# Mutations in a minibinder against a Dyella transcriptional regulator

Target, a transcriptional regulator from Dyella (possibly a single domain): MQRRAEDVVGMLKAVGNQNRLLLLCQMLDGKRSVNDLAETLGVAQSVVSQHLSLLRREGLVQGRREGQSIYYRISDERVHALMAALHEVLCKR

Starting minibinder, 64 residues: SSLEEQFIEALAEAFGLDREVLRRFYRRYRRRTDNPLEAAIEIIEVAIAAARTQGRRARRRRSR

The site is a largely nonpolar, helical surface formed by the target's N-terminal region, through Leu22, and its C-terminal stretch from Arg78 to Leu90. Binder helix 1 lies mainly against target Leu82, Leu86 and Val89. Binder helix 3 runs from target Leu22 and Leu90 past the Gly16–Asn17 loop toward the target's N-terminus.

All structures and binding effects here are computed estimates that only experiments could confirm. Each design mutates the running best, initially the starting binder, and is compared with it. Mutated residues always belong to the binder.

## Design 1

Following Arg52 to His and Arg59 to Asn, the binder is predicted to bind more weakly. In helix 3, His52 keeps the contact with target Val9 and removes a positive charge near target Lys13, while Asn59 loses arginine's contact with target Gln2. Any electrostatic relief apparently fails to offset the costs of the pair.

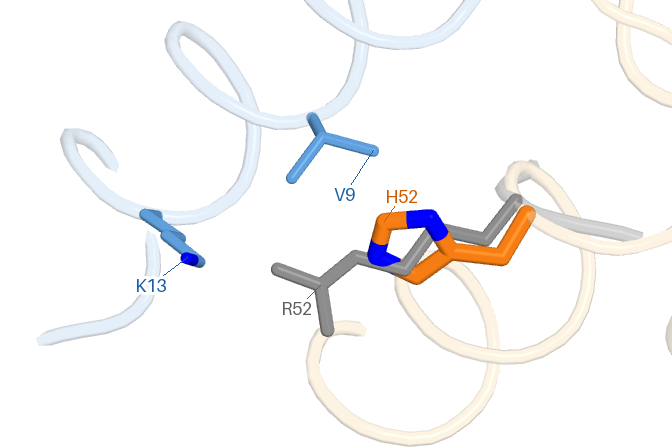
Arg52 to His beside target Val9 and Lys13, with the old side chain gray, the new one orange and target residues blue. The close-ups each come from a single predicted structure, whose polar contacts are dashed; a bond that most other predictions lack is treated as absent in the text.

## Design 2

If the binder is mutated by Ala10 to Asp and Ile44 to Thr, it is expected to bind far less strongly. Ala10 originally meets target Leu86, and Ile44 covers target Leu12, Val15, Gly16 and Leu21. The variant cannot be placed reliably, plausibly because both mutations bring polar groups into nonpolar surroundings.

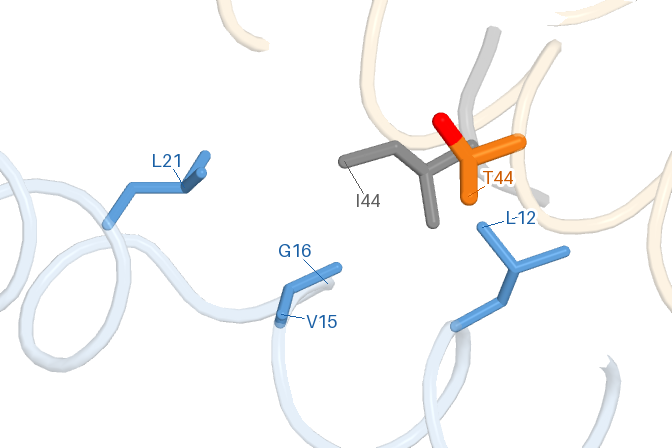
Ile44 to Thr, overlaid on the earlier pose, with target Leu12, Val15, Gly16 and Leu21.

## Design 3

In the computational screen, Phe15 to His with Leu17 to Ile is predicted to weaken binding greatly. Phe15, in helix 1, sits among target Val8, Met11, Leu12, Arg78 and Leu82, while loop residue Leu17 only grazes target Leu12. No dependable pose emerges. Histidine may be too polar for this pocket, although the loop change could also contribute.

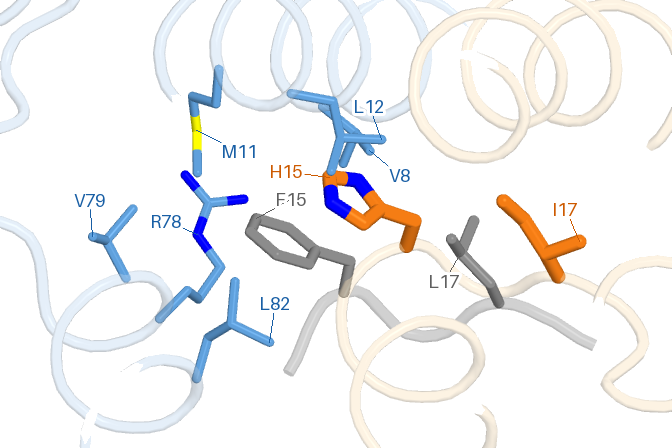
Phe15 to His and Leu17 to Ile, overlaid on the earlier pose, with target Val8, Met11, Leu12 and Leu82.

## Design 4

The variant with Phe7 to Tyr and Arg19 to Pro is predicted to bind more avidly than the running best. Tyr7 keeps the ring against target Leu86 and Val89, and position 19, in helix 2, makes no lasting target contact either way. Binder Phe15 loses target Arg78. These contacts do not explain the gain. Both mutations are carried forward.

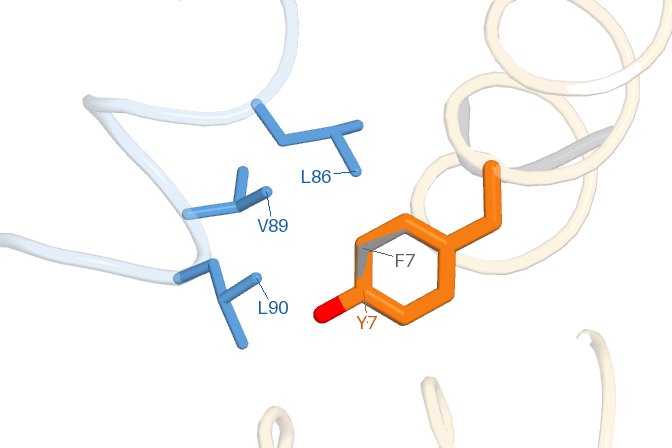
Phe7 to Tyr with target Leu86, Val89 and Leu90.

## Design 5

Following Ala14 to Thr and Arg52 to Phe, predicted binding is much weaker. In the running best, Ala14 lies against target Arg78 and Leu82, and Arg52 against target Val9. The variant's placement is uncertain. Branched threonine may crowd the space alanine occupies, or phenylalanine may fit poorly beside Val9.

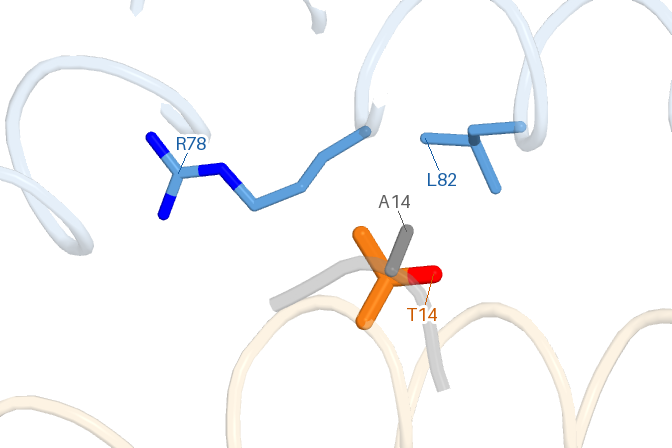
Ala14 to Thr with target Arg78 and Leu82.

## Design 6

With Leu17 to Met and Leu37 to Phe, the binder is expected to bind far less strongly. Leu17 only brushes target Val8 and Leu12, whereas Leu37, in helix 3, nestles among target Gln18, Leu21, Leu22 and Leu90. The modelled complex becomes unreliable. A rigid ring may suit this recess less well than leucine, but the loop change could also be responsible.

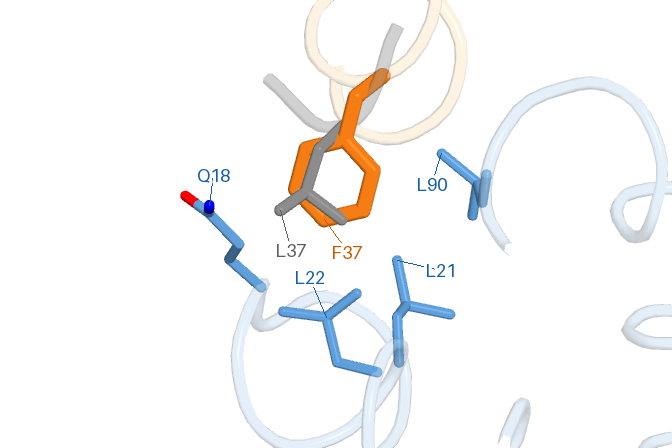
Leu37 to Phe with target Gln18, Leu21, Leu22 and Leu90.

## Design 7

The screen predicts that Ile41 to Tyr with Ile48 to Leu weakens binding sharply. In the running best, Ile41 rests on target Gly16, Asn17, Gln18 and Leu21, and Ile48 on target Leu12 and Lys13. No trustworthy arrangement results. Leucine is the milder substitution, so tyrosine's bulk against the target loop is the likelier cause.

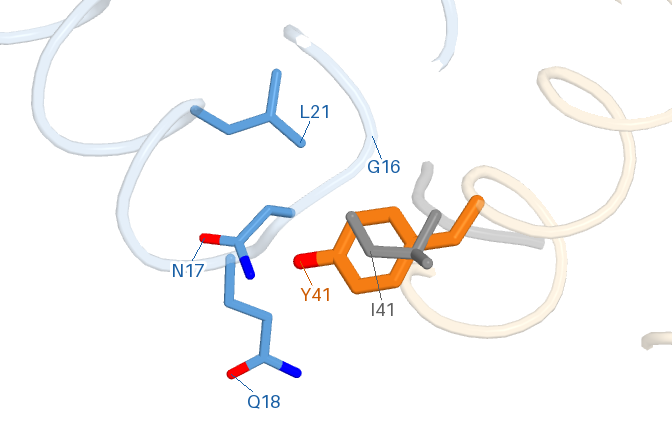
Ile41 to Tyr, overlaid on the earlier pose, with target Gly16, Asn17, Gln18 and Leu21.

## Design 8

The variant with Leu17 to Val and Glu38 to Arg is expected to bind much less avidly. Both original residues are peripheral, Leu17 near target Val8 and Leu12, and Glu38 near target Gln18, yet the pose becomes uncertain. Every replacement of Leu17 accompanies a large predicted loss, suggesting that it supports the binder's loop, although none is tested alone.

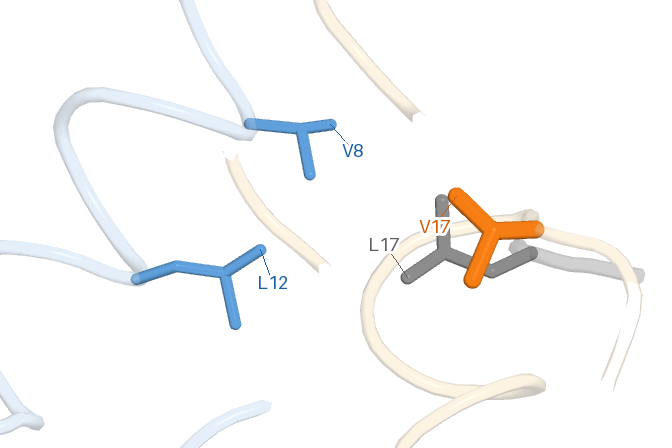
Leu17 to Val, overlaid on the earlier pose, with target Val8 and Leu12.

## Design 9

Following Glu38 to Asn and Ile41 to Tyr, the binder is predicted to bind far more weakly. Glu38 originally skims target Gln18, and Ile41 lies over the target's Gly16–Asn17 loop. Tyr41 again appears in a variant with no reliable pose, supporting a size limit there. Loss of Glu38, shared with design 8, may also matter.

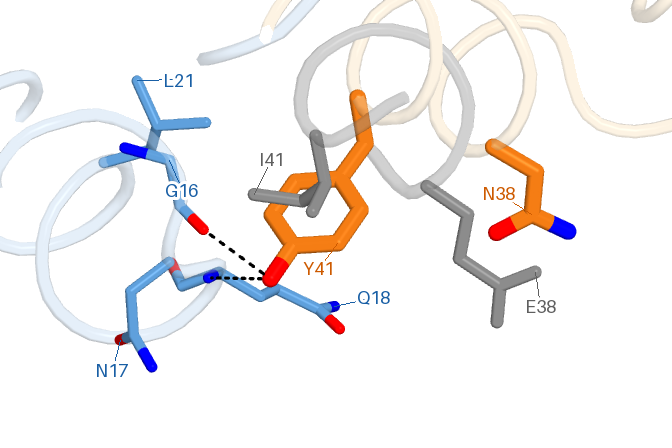
Ile41 to Tyr and Glu38 to Asn with target Gly16, Asn17, Gln18 and Leu21.

## Design 10

If mutated by Arg30 to Gly and Glu42 to Ile, the binder is expected to bind more strongly. Neither position 30, in a loop, nor position 42, in helix 3, holds a target contact before or after. Any benefit is presumably indirect, perhaps through the binder's own fold. Both mutations are carried forward.

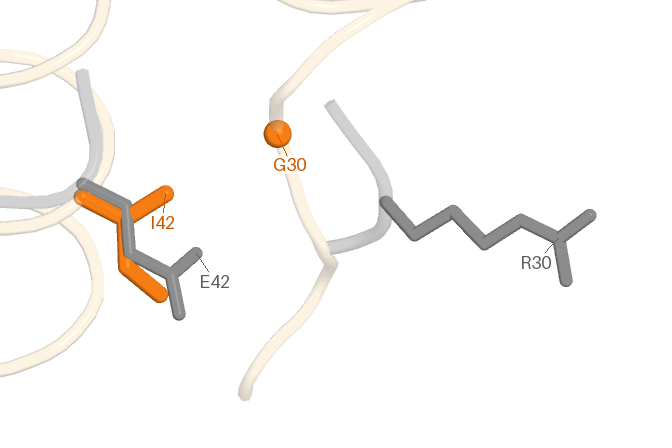
Arg30 to Gly and Glu42 to Ile, with no target residue near enough to draw.

## Design 11

In the screen, Ala10 to Ile with Ile44 to Val is predicted to weaken binding markedly. Ile10 adds target Leu82 and Ala85 to the existing Leu86 contact, while Val44 keeps target Leu12 and Gly16 but loses Val15 and Leu21. Valine seems too short to fill this site, and the bulk at position 10 may hinder close approach.

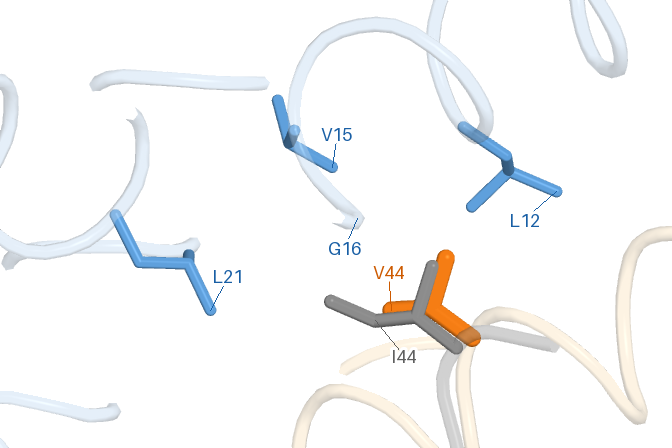
Ile44 to Val with target Leu12, Val15, Gly16 and Leu21.

## Design 12

The variant with Ile44 to Ser and Ile48 to Gln is predicted to bind far less avidly. Ser44 loses target Leu21 and scarcely reaches Leu12, Val15 and Gly16. Gln48 keeps target Leu12 and Lys13 and adds Val9. Helix 1 also shifts: Leu11 gains target Leu12, but Tyr7, Ala14 and Phe15 lose target Val89, Leu82 and Val8, respectively. Removing nonpolar bulk from helix 3 appears to unsettle the wider interface.

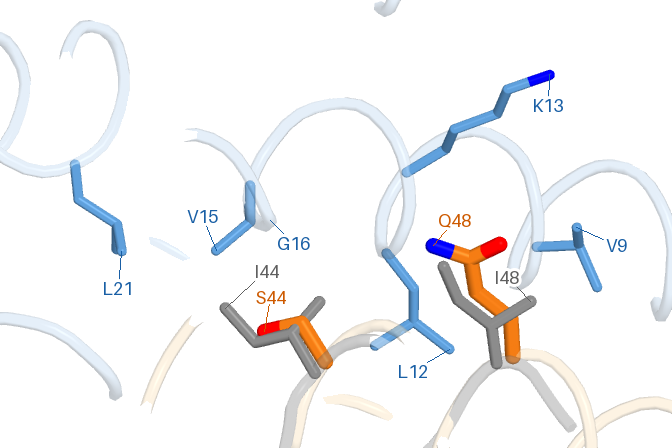
Ile44 to Ser and Ile48 to Gln with target Val9, Leu12, Lys13, Val15, Gly16 and Leu21.

## Design 13

Following Leu37 to Met and Arg52 to Gln, the binder is predicted to bind about as strongly as before. Flexible, nonpolar Met37 preserves all of leucine's contacts, and Gln52 keeps target Val9 without the like charge near Lys13. Binder Ile41, however, loses target Gln18 and Leu21. The pair seems tolerated but is not retained.

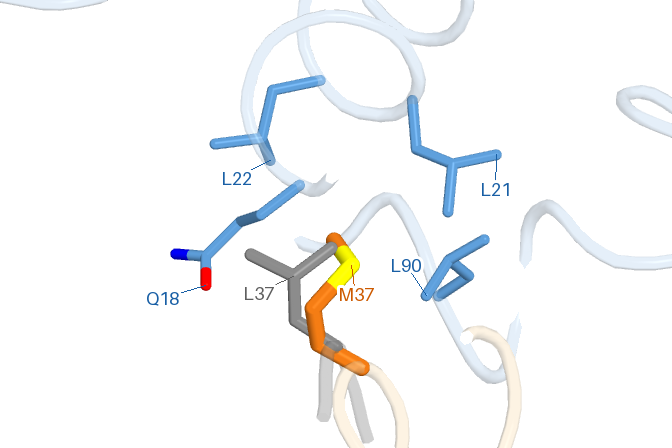
Leu37 to Met with target Gln18, Leu21, Leu22 and Leu90.

## Design 14

With Tyr7 to Trp and Phe15 to Trp, the binder is expected to bind much less strongly. Trp7 keeps target Leu86 but trades Val89 for Leu90, and Trp15 adds target Val79 to phenylalanine's contacts. Binder Ala14 and Ala47 lose target Leu82 and Leu12, respectively, suggesting that the larger rings hold the surfaces apart.

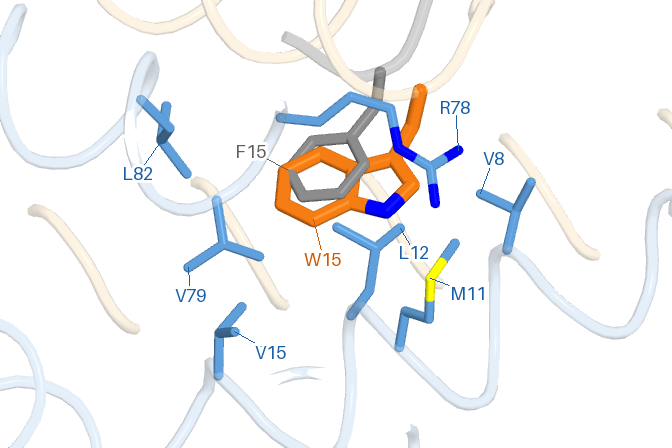
Phe15 to Trp with target Val8, Met11, Leu12, Val79 and Leu82.

## Design 15

The screen predicts that Gln6 to Asp with Ala10 to Tyr weakens binding. Asp6 gives up glutamine's faint contact with target Leu86 and Val89, while Tyr10 reaches target Ala85 as well as Leu86. As in design 11, a larger residue 10 touches more of the target without evident benefit, though the new charge may share responsibility.

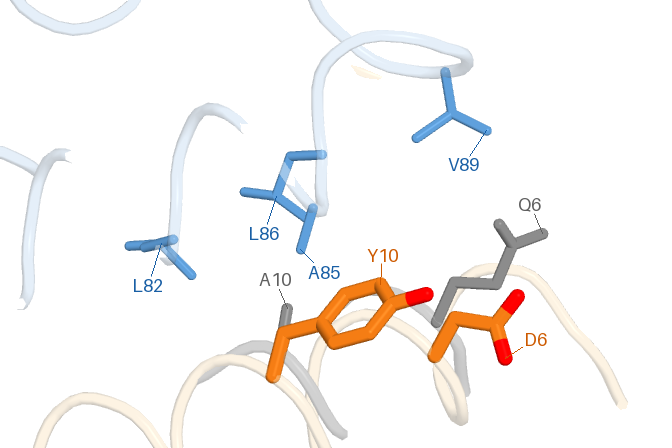
Ala10 to Tyr and Gln6 to Asp with target Leu82, Ala85, Leu86 and Val89.

## Design 16

The variant with Leu37 to Phe and Ile44 to Val is expected to bind less avidly. Phe37 keeps leucine's partners, but Val44 again loses target Val15 and Leu21. Binder Ile41 also loses target Leu21, while Ile48 gains target Val9. The ring finds room in this model, so the shorter side chain at 44 may explain the decline.

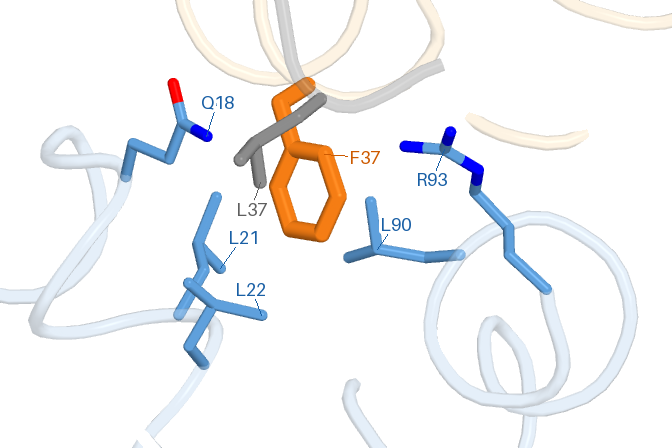
Leu37 to Phe with target Gln18, Leu21, Leu22 and Leu90.

## Design 17

Following Leu37 to Tyr and Gly55 to Ile, predicted binding is far weaker. Tyr37 keeps leucine's contacts and hydrogen-bonds to the backbone of target Leu90. Ile55 meets target Ala5 and Glu6, where glycine only grazed Ala5. However, binder Ile41 loses target Gly16 and Leu21, and Ala47 loses target Leu12. Bulk at both ends of helix 3 may lift its middle away.

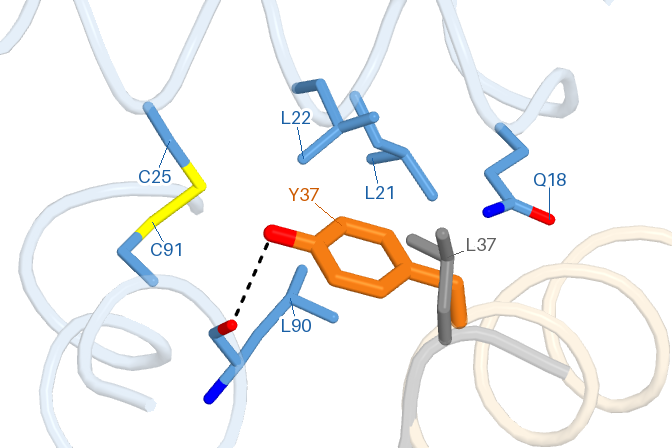
Leu37 to Tyr with target Gln18, Leu21, Leu22 and Leu90.

## Design 18

If mutated by Ala39 to Leu and Ile41 to Val, the binder is expected to bind more strongly. Position 39, in helix 3, remains out of steady contact with the target. Val41 keeps target Gly16, Asn17 and Gln18 but releases Leu21. A smaller residue may sit more easily against this loop, or Leu39 may stabilize the binder. Both mutations are carried forward.

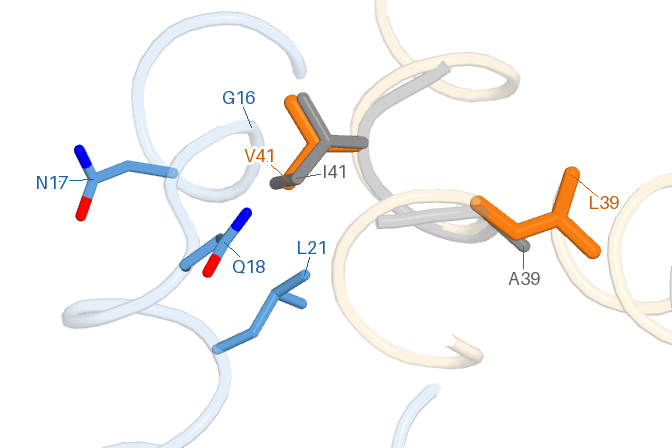
Ile41 to Val and Ala39 to Leu with target Gly16, Asn17, Gln18 and Leu21.

## The final design and what the target favors

The best design overall is design 18: SSLEEQYIEALAEAFGLDPEVLRRFYRRYGRRTDNPLELAVIIIEVAIAAARTQGRRARRRRSR

It carries Phe7 to Tyr, Arg19 to Pro, Arg30 to Gly, Ala39 to Leu, Ile41 to Val and Glu42 to Ile. It is predicted to bind far more strongly than the starting binder, with a confidently modelled interface.

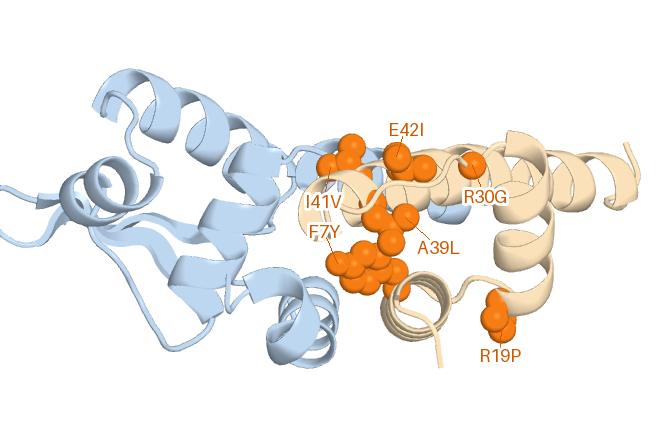
The final complex, with the target pale blue, the binder pale orange and side chains that differ from the start as orange spheres.

Because the mutations come in pairs, individual preferences are inferences. In binder helix 1, the predictions favor Tyr7 against target Leu86 and Val89, small alanines at 10 and 14, and Phe15 among target Val8, Met11, Leu12 and Leu82. Binder Leu3 and Leu11 complete this nonpolar face.

In helix 3, they favor leucine, or possibly methionine, at 37, compact valine at 41 over the target loop, and isoleucine at 44 and 48 around target Leu12. Ile44 has the most consistent support, as every shorter or more polar replacement accompanies a predicted loss. Binder Ala40 and Ala47 lie against target Leu90 and Leu12, while position 52 appears to accept arginine or glutamine.

The predictions disfavor polar residues at 15 and 44, larger residues at 10 and 14, rings at 37 and 41, tryptophan at both 7 and 15, and replacement of Leu17 or Glu38. Overall, they favor a closely fitted nonpolar face over added bulk, with room for change at positions that do not touch the target.